# Interface replacements in a minibinder against an ArsR-type protein

The binder covers a mostly helical, polar surface on an HTH arsR-type domain-containing protein from Bacillota. Serines and glutamines fill one stretch, basic side chains dot another, and an adjacent glycine and valine offer a little nonpolar ground. None of these binders has been made or tested, so all structures and outcomes are predictions.

Target sequence: MAEEIVTKLTADFFKTLSHPVRVGILRLLKDGERCVCEMIEELDIEQSNLSQHLGVMKKQGLIDSRKDGQKVMYRVIYPSVFDVVDAVEKTLSEQIAHSQSFLKFLK

Starting binder, 87 residues: AFEEFQEAFEEFADADFDDDDYDAKSEAFEDLQRAFNRYADEAAAENGGFFSDEVEELFELMTDIDYSIINGEDYSAYLEELREFFQ

Predicted complex (target, then binder):
Amino acid sequence: MAEEIVTKLTADFFKTLSHPVRVGILRLLKDGERCVCEMIEELDIEQSNLSQHLGVMKKQGLIDSRKDGQKVMYRVIYPSVFDVVDAVEKTLSEQIAHSQSFLKFLK
Amino acid sequence: AFEEFQEAFEEFADADFDDDDYDAKSEAFEDLQRAFNRYADEAAAENGGFFSDEVEELFELMTDIDYSIINGEDYSAYLEELREFFQ
Repeated sequence: MAEEIVTKLTADFFKTLSHPVRVGILRLLKDGERCVCEMIEELDIEQSNLSQHLGVMKKQGLIDSRKDGQKVMYRVIYPSVFDVVDAVEKTLSEQIAHSQSFLKFLK
Repeated sequence: AFEEFQEAFEEFADADFDDDDYDAKSEAFEDLQRAFNRYADEAAAENGGFFSDEVEELFELMTDIDYSIINGEDYSAYLEELREFFQ
């Protein structure tokens, strides 16, 4: 019972991360809080697109916001999420290295 | 953009999904989301770069549906709220 619930919650967590824009938001927030204008500029996306992704990430409890004067600042609530993204990127690097090893052999 | 948003909504609302078919729901919802985002950006451009209260309310509804799809929850009430917007 507890294992089945955790399995479902884990899958739902990955669904929340399953979008390039949302992964990009996490990478930007790794070093601290960012305002909406900074994230628009860095991600080179429209305001509505960012608002969509911030909304669902906040509703899922991954990020939080606070007012700082006229700006709304966003932050990651649980920094351990960065370990997940890093592990995926490491796996991808290993897959790419295996493919490139074959290409080197053909040289 | 409003007509494209309305058409995308009708297509999503009329689709027949199995209750547990996240992949189908998520894929179809992306089309609706893109149409809404285009409408929202266009409306903001006509409103000095700001989302109106009405557009902000629509963002909340879209987020509620997205969240429900991700978590396997019923979104039919949110869909009816969105349908009322097009009345």

On binder helix 2, Tyr22 meets target Lys15, Gln33 and Asn37 meet target Gln52, and Asn37 and Asp41 hydrogen-bond to target Ser48. The binder's Phe51, in a loop, and Phe59, on helix 3, close around that serine. Further along helix 3, Thr63 and Asp66 cover target Gly55 and Val56, while Asp64, Tyr67, Ile70 and Asn71 reach the target's lysines. This is our initial working design.

1. Phe51 to Asn with Asp64 to Gln probably lowers affinity sharply, per the model. Phe51 lay against target Gln47 and Ser48, and Asp64 formed a salt bridge with target Lys59. The mutant cannot be placed reliably, perhaps because small neutral amides supply neither the ring's surface nor the charge.

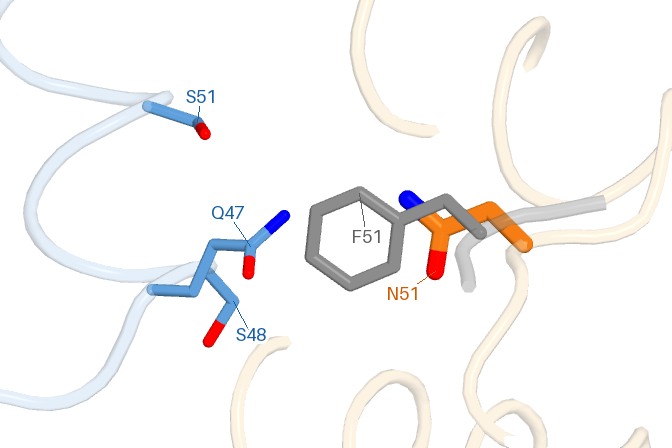
Phe51 to Asn near target Gln47, Ser48 and Ser51, with the old side chain gray, the new one orange and target residues blue. Dashes in these pictures mark polar contacts in a single prediction; the discussion ignores those that don't recur across predictions.

2. Asp41 to Met with Phe59 to Gly sends predicted affinity far down. No binding mode is clear. Methionine presumably cannot replace the aspartate's hydrogen bonds to target Ser48, while glycine removes the ring covering target Ser48 and Ser51 and may loosen helix 3.

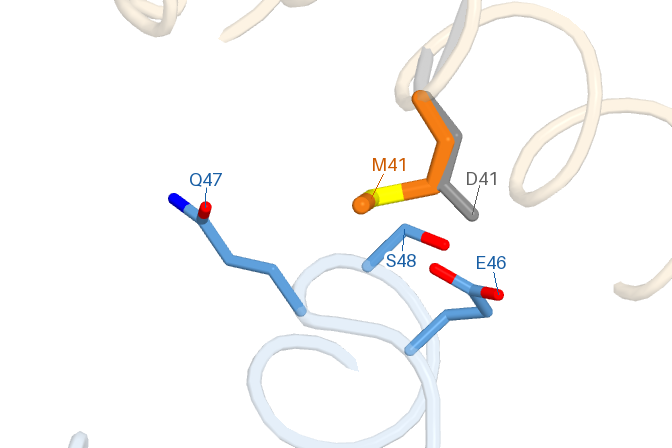
Asp41 to Met, overlaid on the earlier pose, near target Glu46, Gln47 and Ser48.

3. With Phe51 to Ser and Thr63 to Ile, the mutant is expected to rank below the working design. Ser51 makes no lasting contact, and Ile63 keeps target Gly55 but trades Lys59 for Val56. Binder Glu30 gains a hydrogen bond to target His19, but those from Asn37 to target Gln52 and from Asp41 to the target Ser48 backbone disappear.

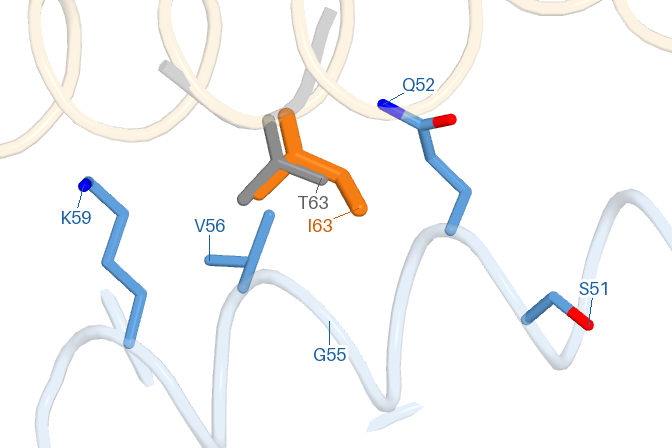
Thr63 to Ile beside target Gly55, Val56 and Lys59.

4. For Asp41 to Val with Thr63 to Trp, the computed verdict is a badly impaired binder. Its placement is uncertain. Valine's side chain cannot hydrogen-bond to target Ser48, and tryptophan may be too bulky where threonine sat against target Gly55.

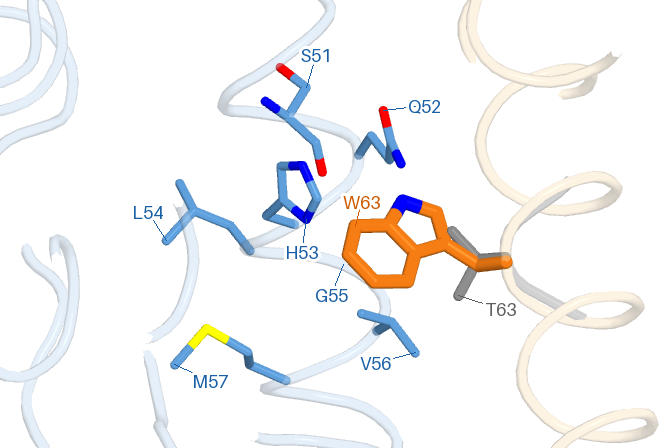
Thr63 to Trp, overlaid on the earlier pose, against target Ser51 through Met57.

5. Asn37 to His with Tyr67 to Glu is predicted to lower affinity greatly. Asn37 linked target Ser48 and Gln52, and Tyr67 rested on target Lys59 and Gln60. Both patches may be disturbed, though there is no dependable complex to inspect.

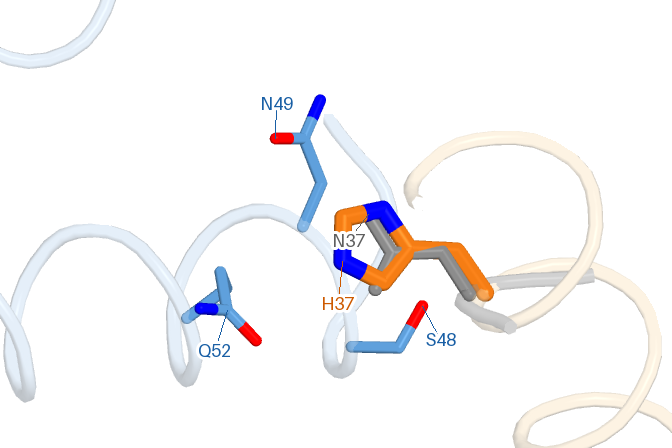
Asn37 to His near target Ser48, Asn49 and Gln52.

6. Gln33 to Ser with Tyr67 to Asp brings modelled affinity down. Ser33 now hydrogen-bonds to target Gln52, and Asp67 touches target Lys59 and hydrogen-bonds to Gln60. Binder Glu30 also bonds to target His19. My reading is that these bonds, which compete with water, do not repay the packing of the larger side chains.

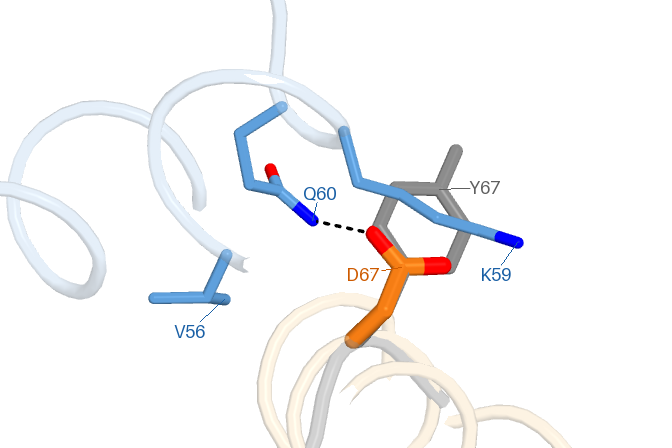
Tyr67 to Asp beside target Val56, Lys59 and Gln60.

7. With Gln33 to Asn and Phe51 to Asn, the prediction falls far below the working design. No convincing pose emerges. The shorter amide may fall short of target Gln52, and the loop again lacks the ring that covered target Gln47 and Ser48.

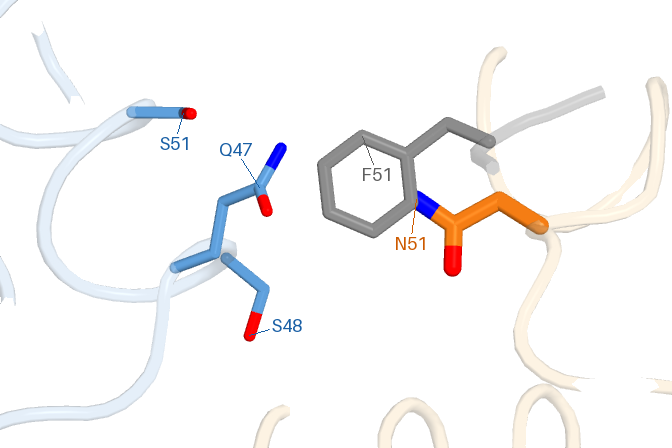
Phe51 to Asn beside target Gln47, Ser48 and Ser51.

8. Asn37 to Gln with Thr63 to Val gives an impaired binder in the model. Gln37 touches target Ser48 and Asn49 without the asparagine's hydrogen bonds, suggesting that length matters here. Val63 exchanges target Lys59 for Val56, and binder Asp41 loses its bond to the target Ser48 backbone.

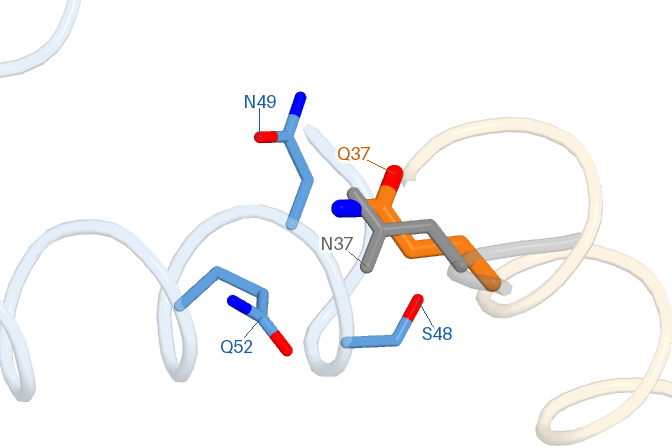
Asn37 to Gln near target Ser48, Asn49 and Gln52.

9. Asn37 to Arg with Thr63 to Tyr probably costs a great deal of affinity, according to the model. Both put large side chains where compact ones met target Ser48 and Gly55. Crowding is plausible, but the mutant's position is unresolved.

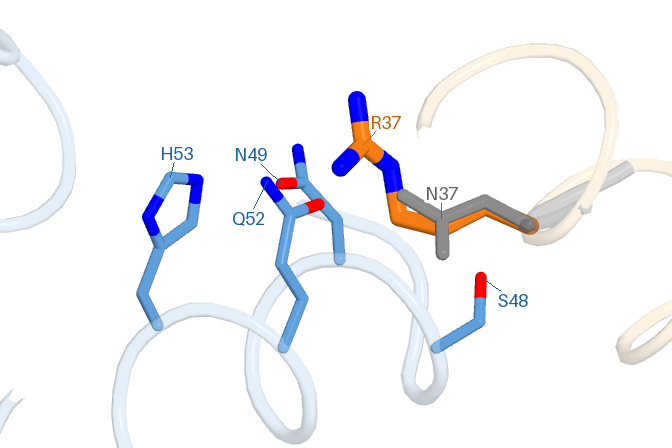
Asn37 to Arg, overlaid on the earlier pose, near target Ser48, Asn49, Gln52 and His53.

10. Tyr67 to Glu with Asn71 to Gly moves predicted affinity down. Gly71 preserves the backbone hydrogen bond to target Lys8. Glu67 still touches target Lys59, without a salt bridge, and loses target Gln60. Reduced packing and a more flexible helix could both contribute.

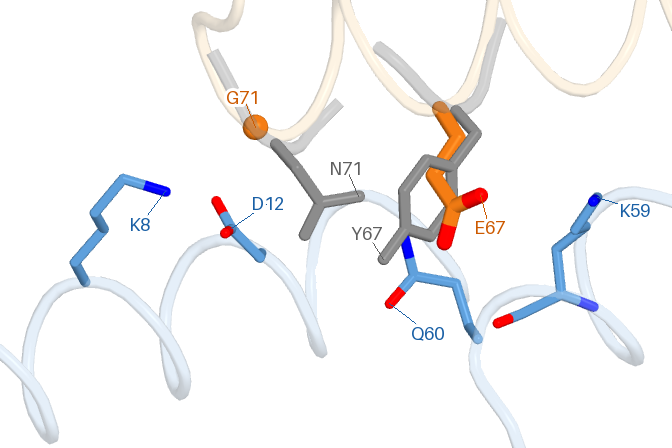
Tyr67 to Glu and Asn71 to Gly with target Lys8, Asp12, Lys59 and Gln60.

11. With Ala40 to Met and Ile70 to Phe, the mutant is expected to rank far below the working design. Ala40, on helix 2, only grazed target Ser48, while Ile70 fitted against target Asp12 and Lys15. Either site may lack room, though no reliable pose is available to show it.

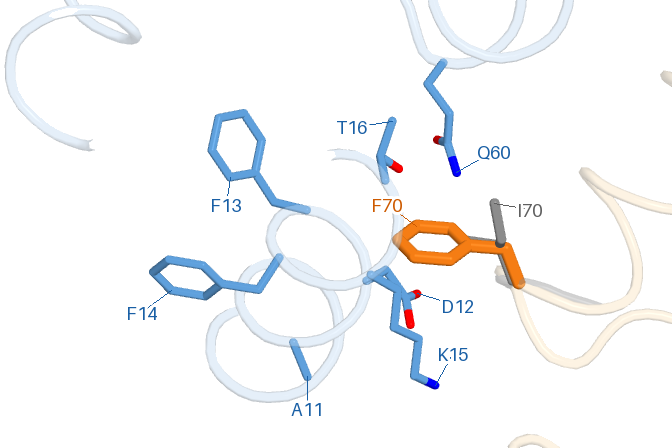
Ile70 to Phe, overlaid on the earlier pose, near target Asp12, Lys15, Thr16 and Gln60.

12. For Phe2 to Trp with Asp66 to Glu, the computed verdict is an improved binder. Glu66 keeps the contact with target Val56 and adds a salt bridge to target Arg22, which its extra methylene presumably brings within reach. Binder Asp41 also settles against target Ser48. Position 2, on helix 1, has no persistent target contact before or after, but an indirect contribution remains possible. Both replacements enter the working design.

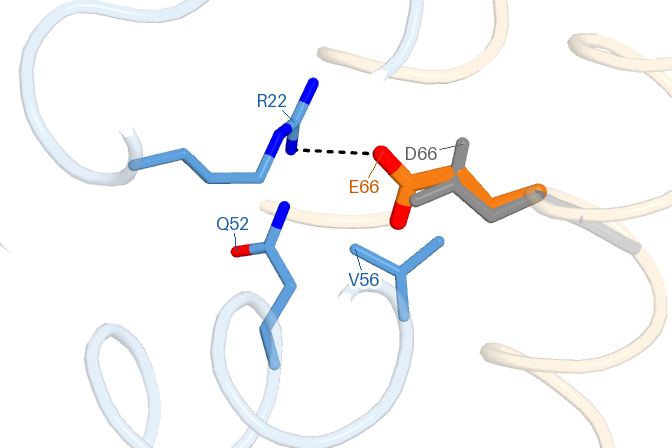
Asp66 to Glu with target Arg22, Gln52 and Val56.

13. Phe29 to Leu with Asn71 to Val probably boosts affinity, per the model. Their own contacts do not explain it: position 29, on helix 2, has no steady hold on the target, and Val71 keeps the backbone bond to target Lys8. The binder may sit slightly differently, since Gln33 now hydrogen-bonds to target Gln52, Thr63 reaches target Val56, and Ile70 picks up target Asp12 again. Both replacements are carried forward.

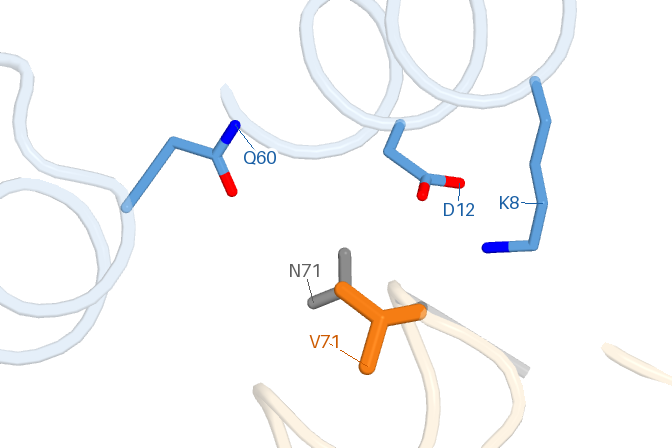
Asn71 to Val near target Lys8, Asp12 and Gln60.

14. Tyr22 to Phe with Ile70 to Tyr takes computed affinity down. Phe22 still rests on target Lys15. Tyr70 hydrogen-bonds to target Arg22 and Lys15 and touches target Val56, but gives up target Asp12, while binder Thr63 loses its Val56 contact. The larger ring may gain its contacts at the expense of the overall fit.

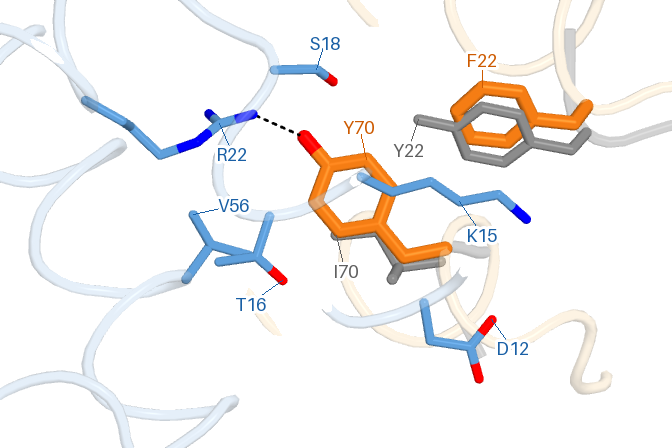
Ile70 to Tyr and Tyr22 to Phe with target Asp12, Lys15, Arg22 and Val56.

15. With Tyr22 to Asp and Glu66 to Ser, the prediction lands far below the working design. Asp22 fails to hold target Lys15 despite its opposite charge. Ser66 loses the salt bridge to target Arg22 and only brushes Val56. Both seem too short, and binder Thr63 and Ile70 shed packing as well.

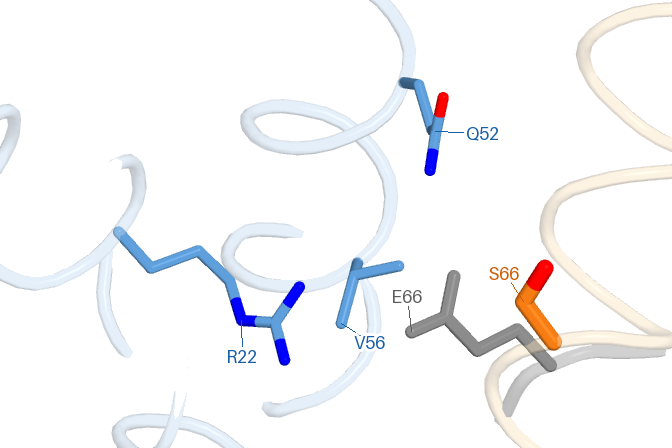
Glu66 to Ser with target Arg22, Gln52 and Val56.

16. Phe51 to Trp with Ile70 to Arg yields a severely impaired binder in the model, with no trustworthy pose. Tryptophan may overfill the space by target Gln47 and Ser48. Arginine could pair with target Asp12, but it also brings positive charge near target Lys15 and Arg22.

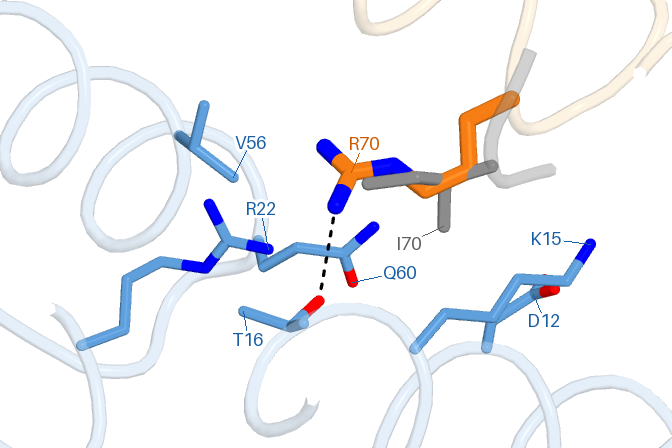
Ile70 to Arg near target Asp12, Lys15, Thr16 and Arg22.

17. Asp41 to Asn with Thr63 to Val is predicted to lower affinity steeply. Asn41 replaces the like-charge encounter with target Glu46 by a hydrogen bond and still bonds to target Ser48, but no longer to its backbone. Val63 loses target Lys59, and binder Gln33 loses its bond to target Gln52. These losses apparently outweigh any relief from repulsion.

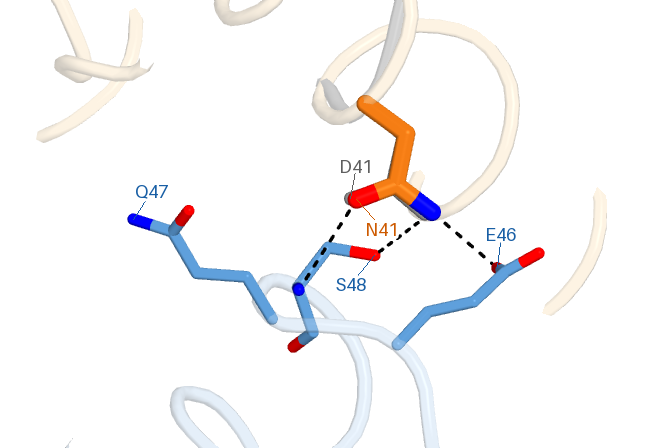
Asp41 to Asn beside target Glu46, Gln47 and Ser48.

The best design is mutant 13, which carries Phe2 to Trp, Phe29 to Leu, Asp66 to Glu and Asn71 to Val. It is predicted to bind far better than the start, and its interface is modelled with confidence.

Final sequence: AWEEFQEAFEEFADADFDDDDYDAKSEALEDLQRAFNRYADEAAAENGGFFSDEVEELFELMTDIEYSIIVGEDYSAYLEELREFFQ

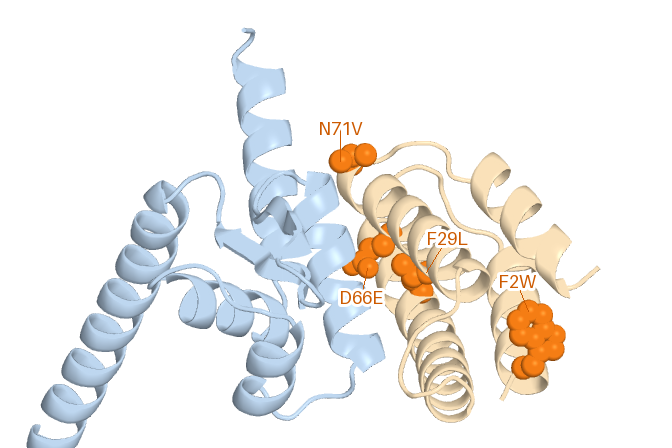
The final complex, with the target pale blue, the binder pale orange and side chains that differ from the start as orange spheres.

Because the replacements came in pairs, the preference at each position is an inference. Around target Ser48 and Gln52, the predictions favor precisely sized hydrogen-bonding groups, the binder's Gln33, Asn37 and Asp41, backed by the rings of Phe51 and Phe59. Asp41 looks worth keeping even beside target Glu46.

Along helix 3, they favor compact Thr63 over target Gly55, acidic Asp64 and aromatic Tyr67 at target Lys59, and a glutamate at 66 long enough to reach target Arg22. Target Lys15 suits an aromatic residue at binder position 22 and isoleucine at 70, while position 71 binds through its backbone and accepts valine. The predictions discourage extra bulk at binder positions 37, 63 and 70, and trading interface rings for small polar or acidic groups, even next to a target lysine.